The target is a bacterial helix-turn-helix domain protein, or possibly one domain of it.

Target sequence: MTTHRKRTNTDVRAEKDALYADLERGALTLGQATRRMRKIIGVSQAEYATQILKIYPRVLMAIENDRGNPTLETLEKVAKPFGLKVAFVREKPETREGEQ

The binder is a 64-residue helical miniprotein.

Starting design: SEEEEREIKAAIQTAVHATEPSTTTESLEQALEVLKEAIRKLGERSAFLFFKDRIEDVLAARAQ

The predicted pose of the binder on its target:
């Protein structure tokens, strides 16, 4: 019997929570985070780009590989399904030139 | 099948539109029912489960 069942609702929630934790600690590049998001939803790059994000597939591929120069609008599209937004994060002002 | 793929895409599109910040609670509830029916008819696909979970989180947050 070929199983098409991939994951449970608990699996999806656990993977989503793990993604948010990794984002909070700054552990992921934008490309790594974007690919994780797509894998959690369980779709191909083409499906994610055309059906969910409404961007060209080649743009999504570039983002996932940490290449290209995506616009702010594109990054906001990537963030939206996960309830995220694009914003600045403050560097620690007491360190010299980003030290520590 | 082609018809099954069309139904999957339609359910996902409904869910994507429902994730817009301005979506009314009533529209979110309608999208949730679309996803429940899609799961029943087309199976527990990861995309359906993800959006169902996402919409449930939004509805729960609004109920507070």
């Amino acid at each position: 019997m070929t199983t098409h069942r991939k994951r449970t609702n608990t699996d999806v929630r656990a993977e989503k929570d793990a993604l948010y934790a990794d984002l909070e600690r700054g552990a992921l590049t934008l490309g790594q985070a974007t690919r994780r998001m797509r894998k959690i939803i369980g779709v191909s790059q083409a499906e994610y780009a055309t059906q969910i994000l409404k961007i060209y597939p080649r743009v999504l591929m570039a983002i996932e590989n940490d290449r290209g120069n995506p616009t702010l609008e594109t990054l906001e599209k990537v963030a939206k399904p996960f309830g995220l937004k694009v914003a600045f994060v403050r560097e620690k002002p007491e360190t010299r030139e980003g030290e520590q | 099948s082609e018809e099954e793929e069309r139904e999957i895409k339609a359910a996902i599109q409904t869910a994507v539109h429902a994730t817009e910040p301005s979506t009314t609670t009533e529209s979110l509830e309608q999208a949730l029912e679309v996803l429940k029916e899609a799961i029943r008819k087309l199976g527990e696909r990861s995309a359906f489960l993800f959006f169902k979970d996402r919409i449930e989180d939004v509805l729960a947050a609004r109920a507070q």

The site combines a hydrophobic patch, made of target V12, I40, I41, I52, P81 and F82, with basic neighbors including R7, R13, K16, K54 and K80. The binder meets it mainly through helices 1 and 3. All structures and binding effects here are computed, and none is measured. Each round applies one or more swaps to the incumbent, the best design so far.

## Round 1: A47E

What does A47E do in binder helix 3? Predicted binding is essentially unchanged. The backbone hydrogen bond to target I41 persists, the glutamate reaches target V43, and binder S46 adds hydrogen bonds to the target backbone at I40 and I41. These additions bring no clear benefit, and the starting design remains the incumbent.

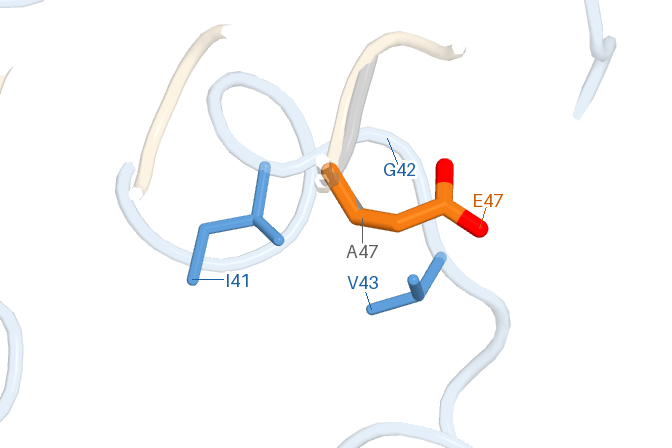
A47E beside target I41, G42 and V43, with the old side chain gray, the new one orange and target residues blue. In every panel, a dashed line is a polar contact in that particular model; some don't hold up in repeat predictions, and the text doesn't count them.

## Round 2: E20T

How does the loop swap E20T fare? It comes out level in the prediction. Binder E20 lies against target K80 and forms a salt bridge with it. Threonine offers a hydrogen bond instead, while binder T19 moves against the same lysine, which may compensate. The glutamate stays.

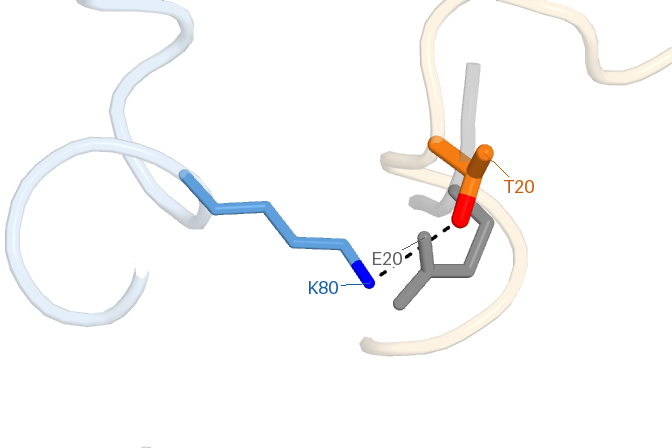
E20T with target K80.

## Round 3: E20I and L49Y

What happens when E20I joins L49Y? The pair is predicted to impair binding and is dropped. Isoleucine can neither pair charges nor hydrogen-bond through its side chain, and it loses target K80. In helix 3, leucine rests on target T8 and V12, whereas tyrosine also covers R7 and N9. Binder F50 trades target I40 for K16. Either swap could be responsible.

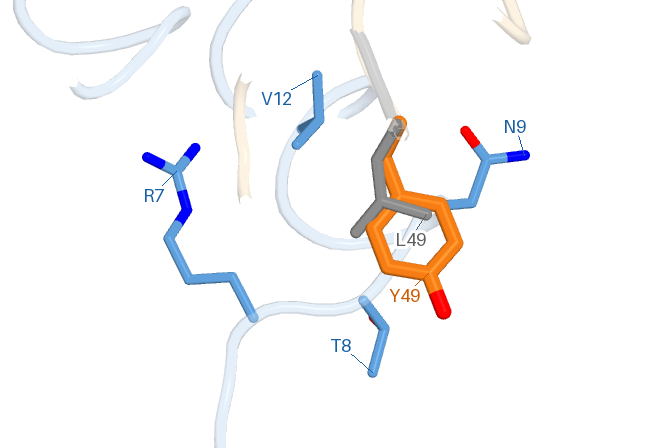
L49Y with target R7, T8, N9 and V12.

## Round 4: T19L

What about T19L in binder helix 1? Predicted affinity is higher, and this design becomes the incumbent. Threonine has no lasting contact with the target, and leucine only grazes target P81. So light a touch hardly explains the gain, though leucine's greater preference for helices may contribute.

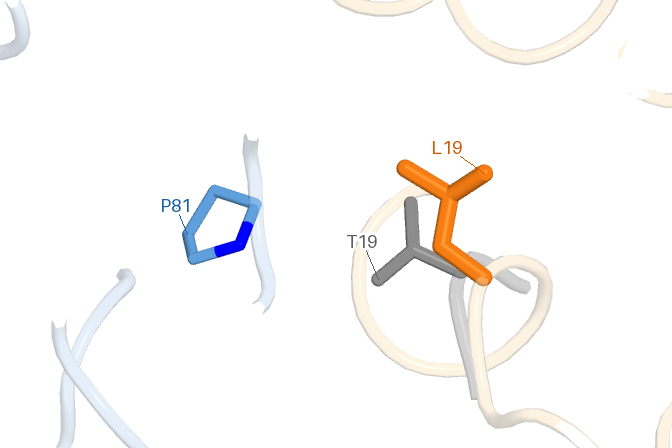
T19L near target P81.

## Round 5: V58I

Does V58I in helix 3 make a difference? The calculation finds little to choose between them. Neither side chain holds a contact with the target, so the extra carbon has no obvious partner. Elsewhere, binder E20 stops packing against target K80. Valine stays.

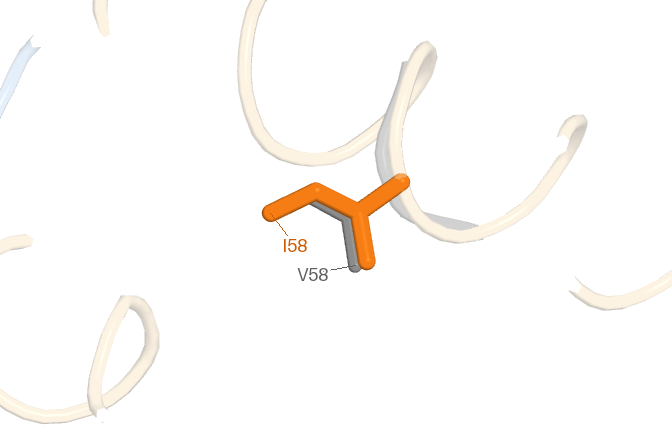
V58I, with no target residue close enough to be drawn.

## Round 6: E44N

What follows from E44N, in the loop before helix 3? Predicted affinity is about the same. Glutamate brushes target K6, and asparagine brushes R7 instead. The negative charge seems to matter little at such a glancing contact, and the incumbent stands.

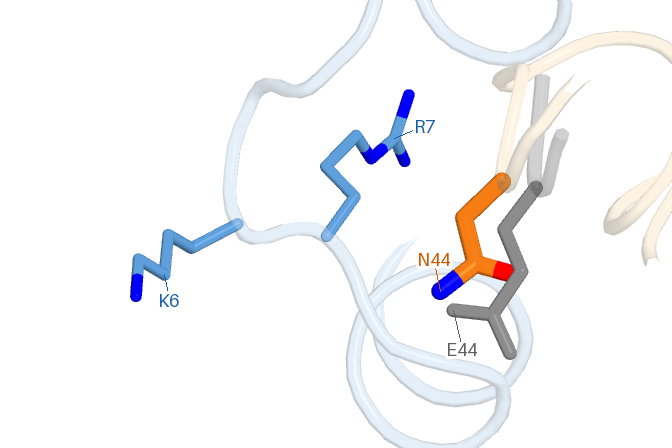
E44N with target K6 and R7.

## Round 7: F51I and E56R

How do F51I and E56R fare together in helix 3? They are predicted to impair binding severely, and neither is kept. The shorter, branched isoleucine loses phenylalanine's contact with target I52. Arginine gives up a faint contact with target R13 and brings positive charge toward a basic surface. Binder Q13 also loses its hydrogen bonds to target Q51 and K54. Lost packing and charge repulsion are both plausible causes.

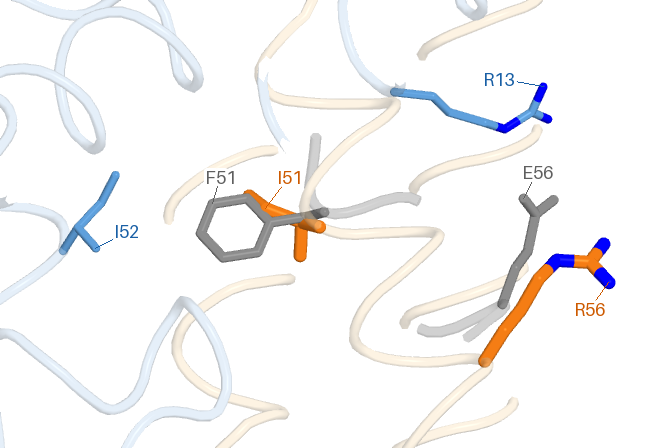
F51I and E56R with target R13 and I52.

## Round 8: E44N and R45Y

What if E44N is combined with R45Y? The pair comes out ahead in the prediction, and both swaps enter the incumbent. Binder R45 has no steady partner, but tyrosine lies against H4 and K6 in the target's N-terminal tail. Binder N44 goes beyond glutamate's light touch on K6 to form a backbone hydrogen bond with target R7.

Binder L42 and S46 add hydrogen bonds to target K6 and R5, and binder I8 meets target H4, although binder L49 leaves target T8. Since E44N alone is neutral, tyrosine is probably the key, perhaps with help from asparagine. An uncharged ring should suit this basic tail better than arginine does.

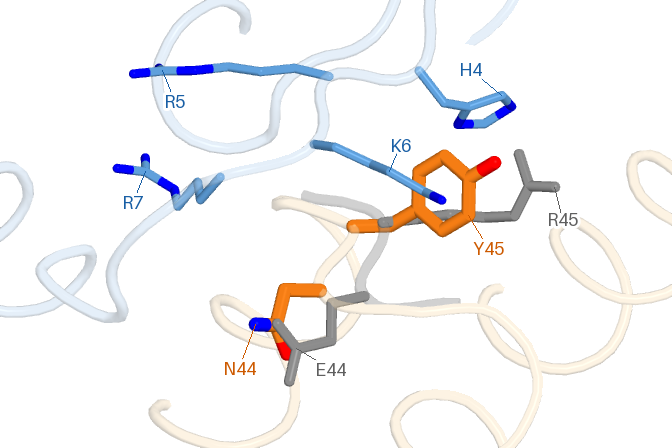
E44N and R45Y with target H4, R5, K6 and R7.

## Round 9: K9E and F51M

What comes of K9E with F51M? The prediction is effectively a tie, so neither is adopted. Binder position 9 rests on target Q51 with either charge. Methionine keeps phenylalanine's contact with target I52, suggesting that a long, flexible hydrophobic chain can stand in for the ring. Binder E5 gains contacts with target M1 and T2, while binder F50 loses target I40.

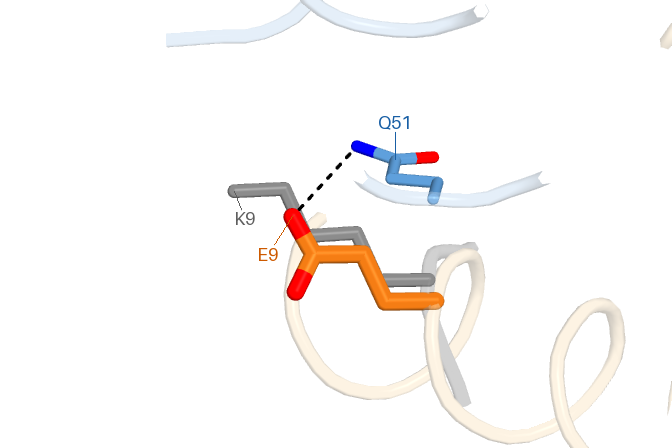
K9E with target Q51.

## Round 10: I12T and Q13E

Do I12T and Q13E in helix 1 shift the balance? Predicted binding holds steady. Threonine still sits against target I52, as isoleucine does. Glutamate exchanges glutamine's hydrogen bonds to target K54 and the Q51 backbone for a salt bridge with K54. This may be an even trade, though opposing effects of the swaps could also cancel. Neither is carried forward.

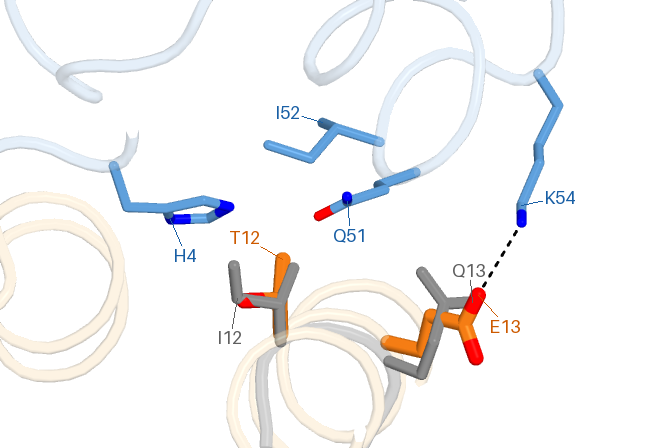
I12T and Q13E with target H4, Q51, I52 and K54.

## Round 11: Q13D

And Q13D on its own? The calculation has no clear preference. The shorter aspartate loses the hydrogen bonds to target Q51 and K54 and only just reaches the lysine. Those bonds therefore appear dispensable, or general charge attraction makes up for them. Glutamine stays.

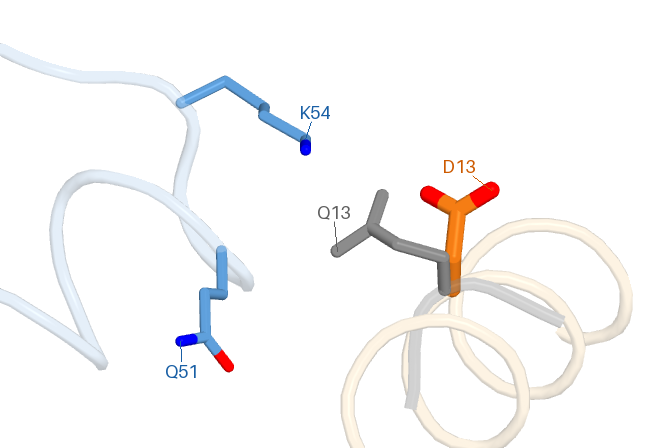
Q13D with target Q51 and K54.

## Round 12: A47N

How is A47N received? It is disfavored by the calculation, and alanine remains. The backbone bond to target I41 survives, but asparagine adds no contact. Binder L42 loses its hydrogen bond to target K6, and binder L49 shifts from target T10 to T8. The larger side chain may disturb the tail, which is less engaged in the design that tolerates A47E.

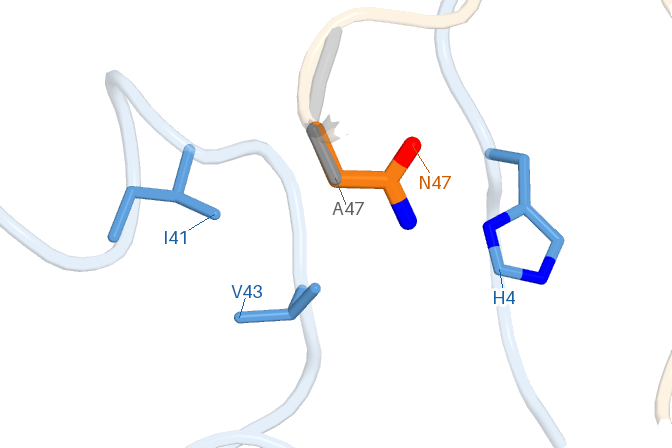
A47N with target H4, I41 and V43.

## Round 13: A47L and D53Y

What do A47L and D53Y do together? They come out behind in the prediction and are set aside. Leucine keeps the backbone bond to target I41 and adds contact with H4, but binder L42 again loses target K6. Tyrosine hydrogen-bonds to target N9 and lies along N9, V12 and R13, at the cost of aspartate's salt bridges to R13 and K16. Crowding near the tail, lost charge pairing, or both may outweigh the new packing.

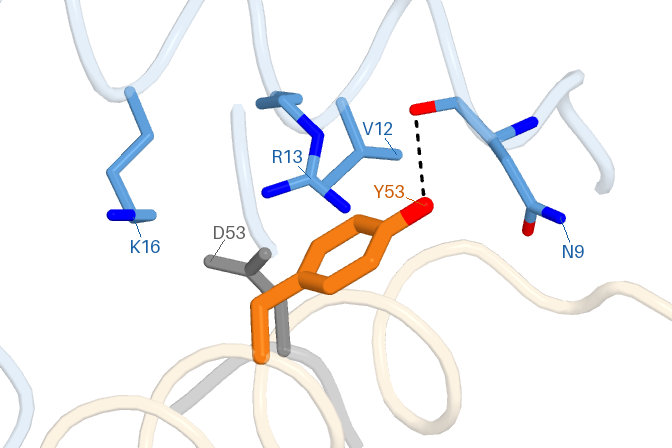
D53Y with target N9, V12, R13 and K16.

## Round 14: I8L

What is the effect of I8L in helix 1? It is predicted to improve binding and joins the incumbent. Both isomers lie against target H4, and binder F50 loses its contact with target I40, so the contacts do not account for the gain. Leucine may fit the histidine better or steady the helix.

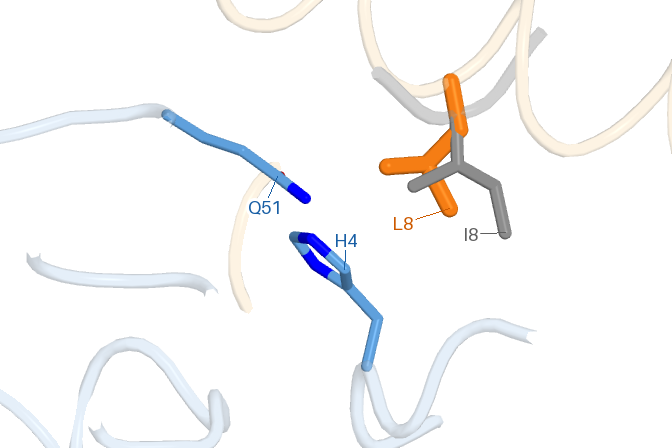
I8L with target H4 and Q51.

## Round 15: Y45E

How does Y45E fare in the binder loop? Predicted affinity is much lower, and tyrosine is retained. Glutamate hydrogen-bonds to target H4 but loses the ring's packing against H4 and K6. Binder E5, L8 and L42 also lose their contacts with target T2, H4 and K6, respectively. Neither arginine nor glutamate reproduces tyrosine's packing, which suggests that the tail needs a broad surface here more than a complementary charge.

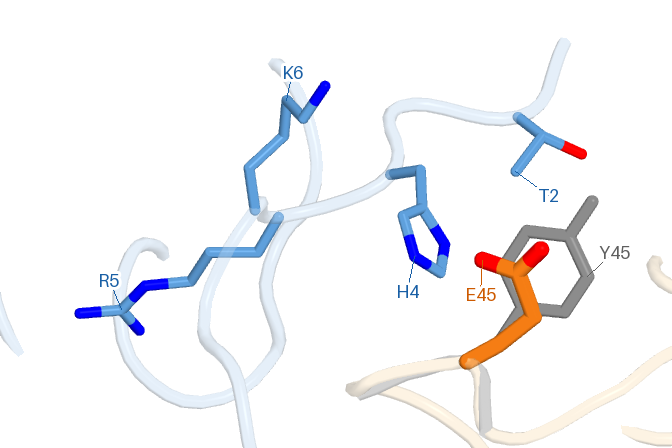
Y45E with target T2, H4, R5 and K6.

## Round 16: R54E

What does reversing a charge with R54E do in helix 3? The calculation strongly disfavors it, so arginine stays. Binder R54 hydrogen-bonds to the backbone of target P81 and rests on F82. Glutamate gives up both for a salt bridge with target K16. Binder E20 also loses its salt bridge to target K80, and binder E5 comes near the like-charged target E47. Arginine's reach and hydrogen-bond donation seem worth more than the new charge pair.

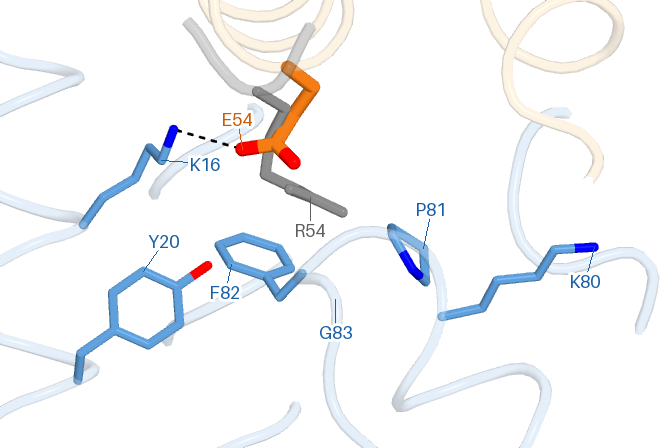
R54E with target K16, Y20, K80, P81, F82 and G83.

## Round 17: R54K and D57A

What about R54K alongside D57A? This pair falls far behind in the prediction and is discarded. Lysine preserves the hydrogen bond to target P81 but packs against that proline in place of F82. Alanine removes aspartate's salt bridges to target R13 and K16, and binder E20 again loses its pairing with target K80. The cost could lie in the missing acid, the loss of arginine's flat end group, or both.

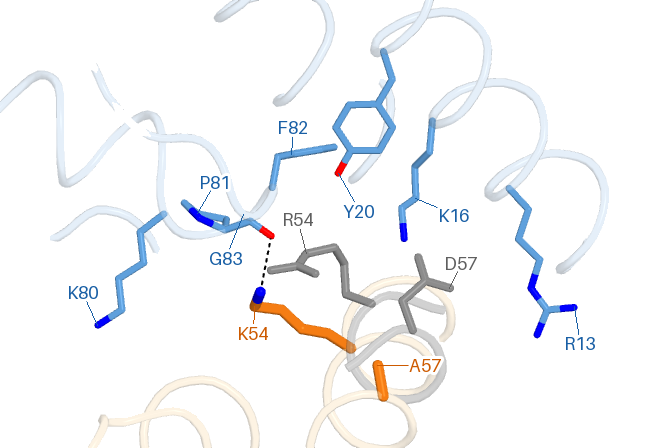
R54K and D57A with target R13, K16, Y20, K80, P81, F82 and G83.

## Round 18: K9L and F50K

How do K9L and F50K fare as a pair? They are predicted to impair binding greatly, and the incumbent is unchanged. The variant cannot be placed reliably on the target, so its contacts are unknown. In the incumbent, binder K9 rests on target Q51, and binder F50 nestles among target V12, I41, P81 and F82. Putting a charge into that hydrophobic pocket is the likelier cause, although no variant tests F50K alone.

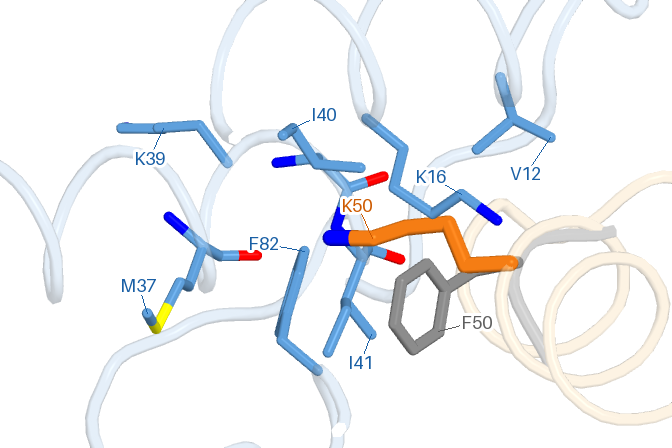
F50K laid onto the earlier design's pose, with target V12, K16, M37, K39, I40, I41 and F82.

## What the target wants

The best design overall is the one from round 14, carrying I8L, T19L, E44N and R45Y. It comes out far ahead of the start in the prediction, with a confidently modelled interface.

Final design: SEEEERELKAAIQTAVHALEPSTTTESLEQALEVLKEAIRKLGNYSAFLFFKDRIEDVLAARAQ

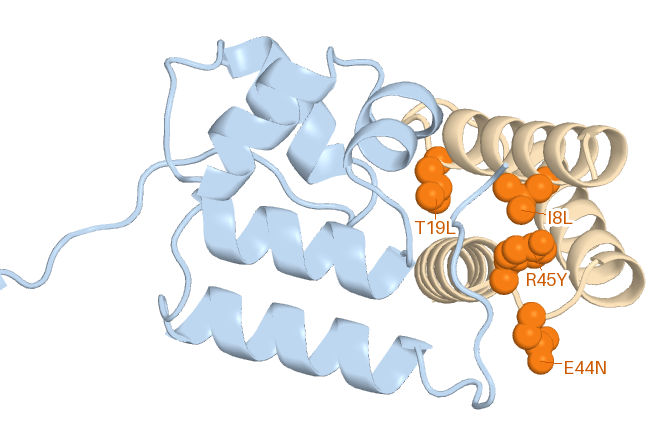
The final complex, with the target pale blue, the binder pale orange and side chains that differ from the start as orange spheres.

The predictions favor a hydrophobic center, with binder F50 in the pocket formed by target V12, I41, P81 and F82, and binder I12, V16 and F51 against target I52. Methionine at 51 and threonine at 12 are tolerated within the pairs tested. Around this center, the favored designs keep acids at binder 53 and 57 facing target R13 and K16, arginine at 54 reaching target P81 and F82, and an acidic or hydrogen-bonding residue at 20 for target K80.

At the target's N-terminal tail, the calculation favors tyrosine at binder 45, accompanied by N44, with leucine at 8 and a small alanine at 47. Leucine is also preferred at binder 19, for less clear reasons. Binder positions 9, 13 and 58 appear more forgiving.

The predictions argue against glutamate at binder 45 or 54 and against asparagine at 47 once the tail is engaged. Paired swaps also warn, less conclusively, against a charge at 50, isoleucine at 20 or 51, tyrosine at 49, arginine at 56, and removing the acid at 53 or 57. On this basic target, a new salt bridge or hydrogen bond is not expected to pay if it displaces good packing.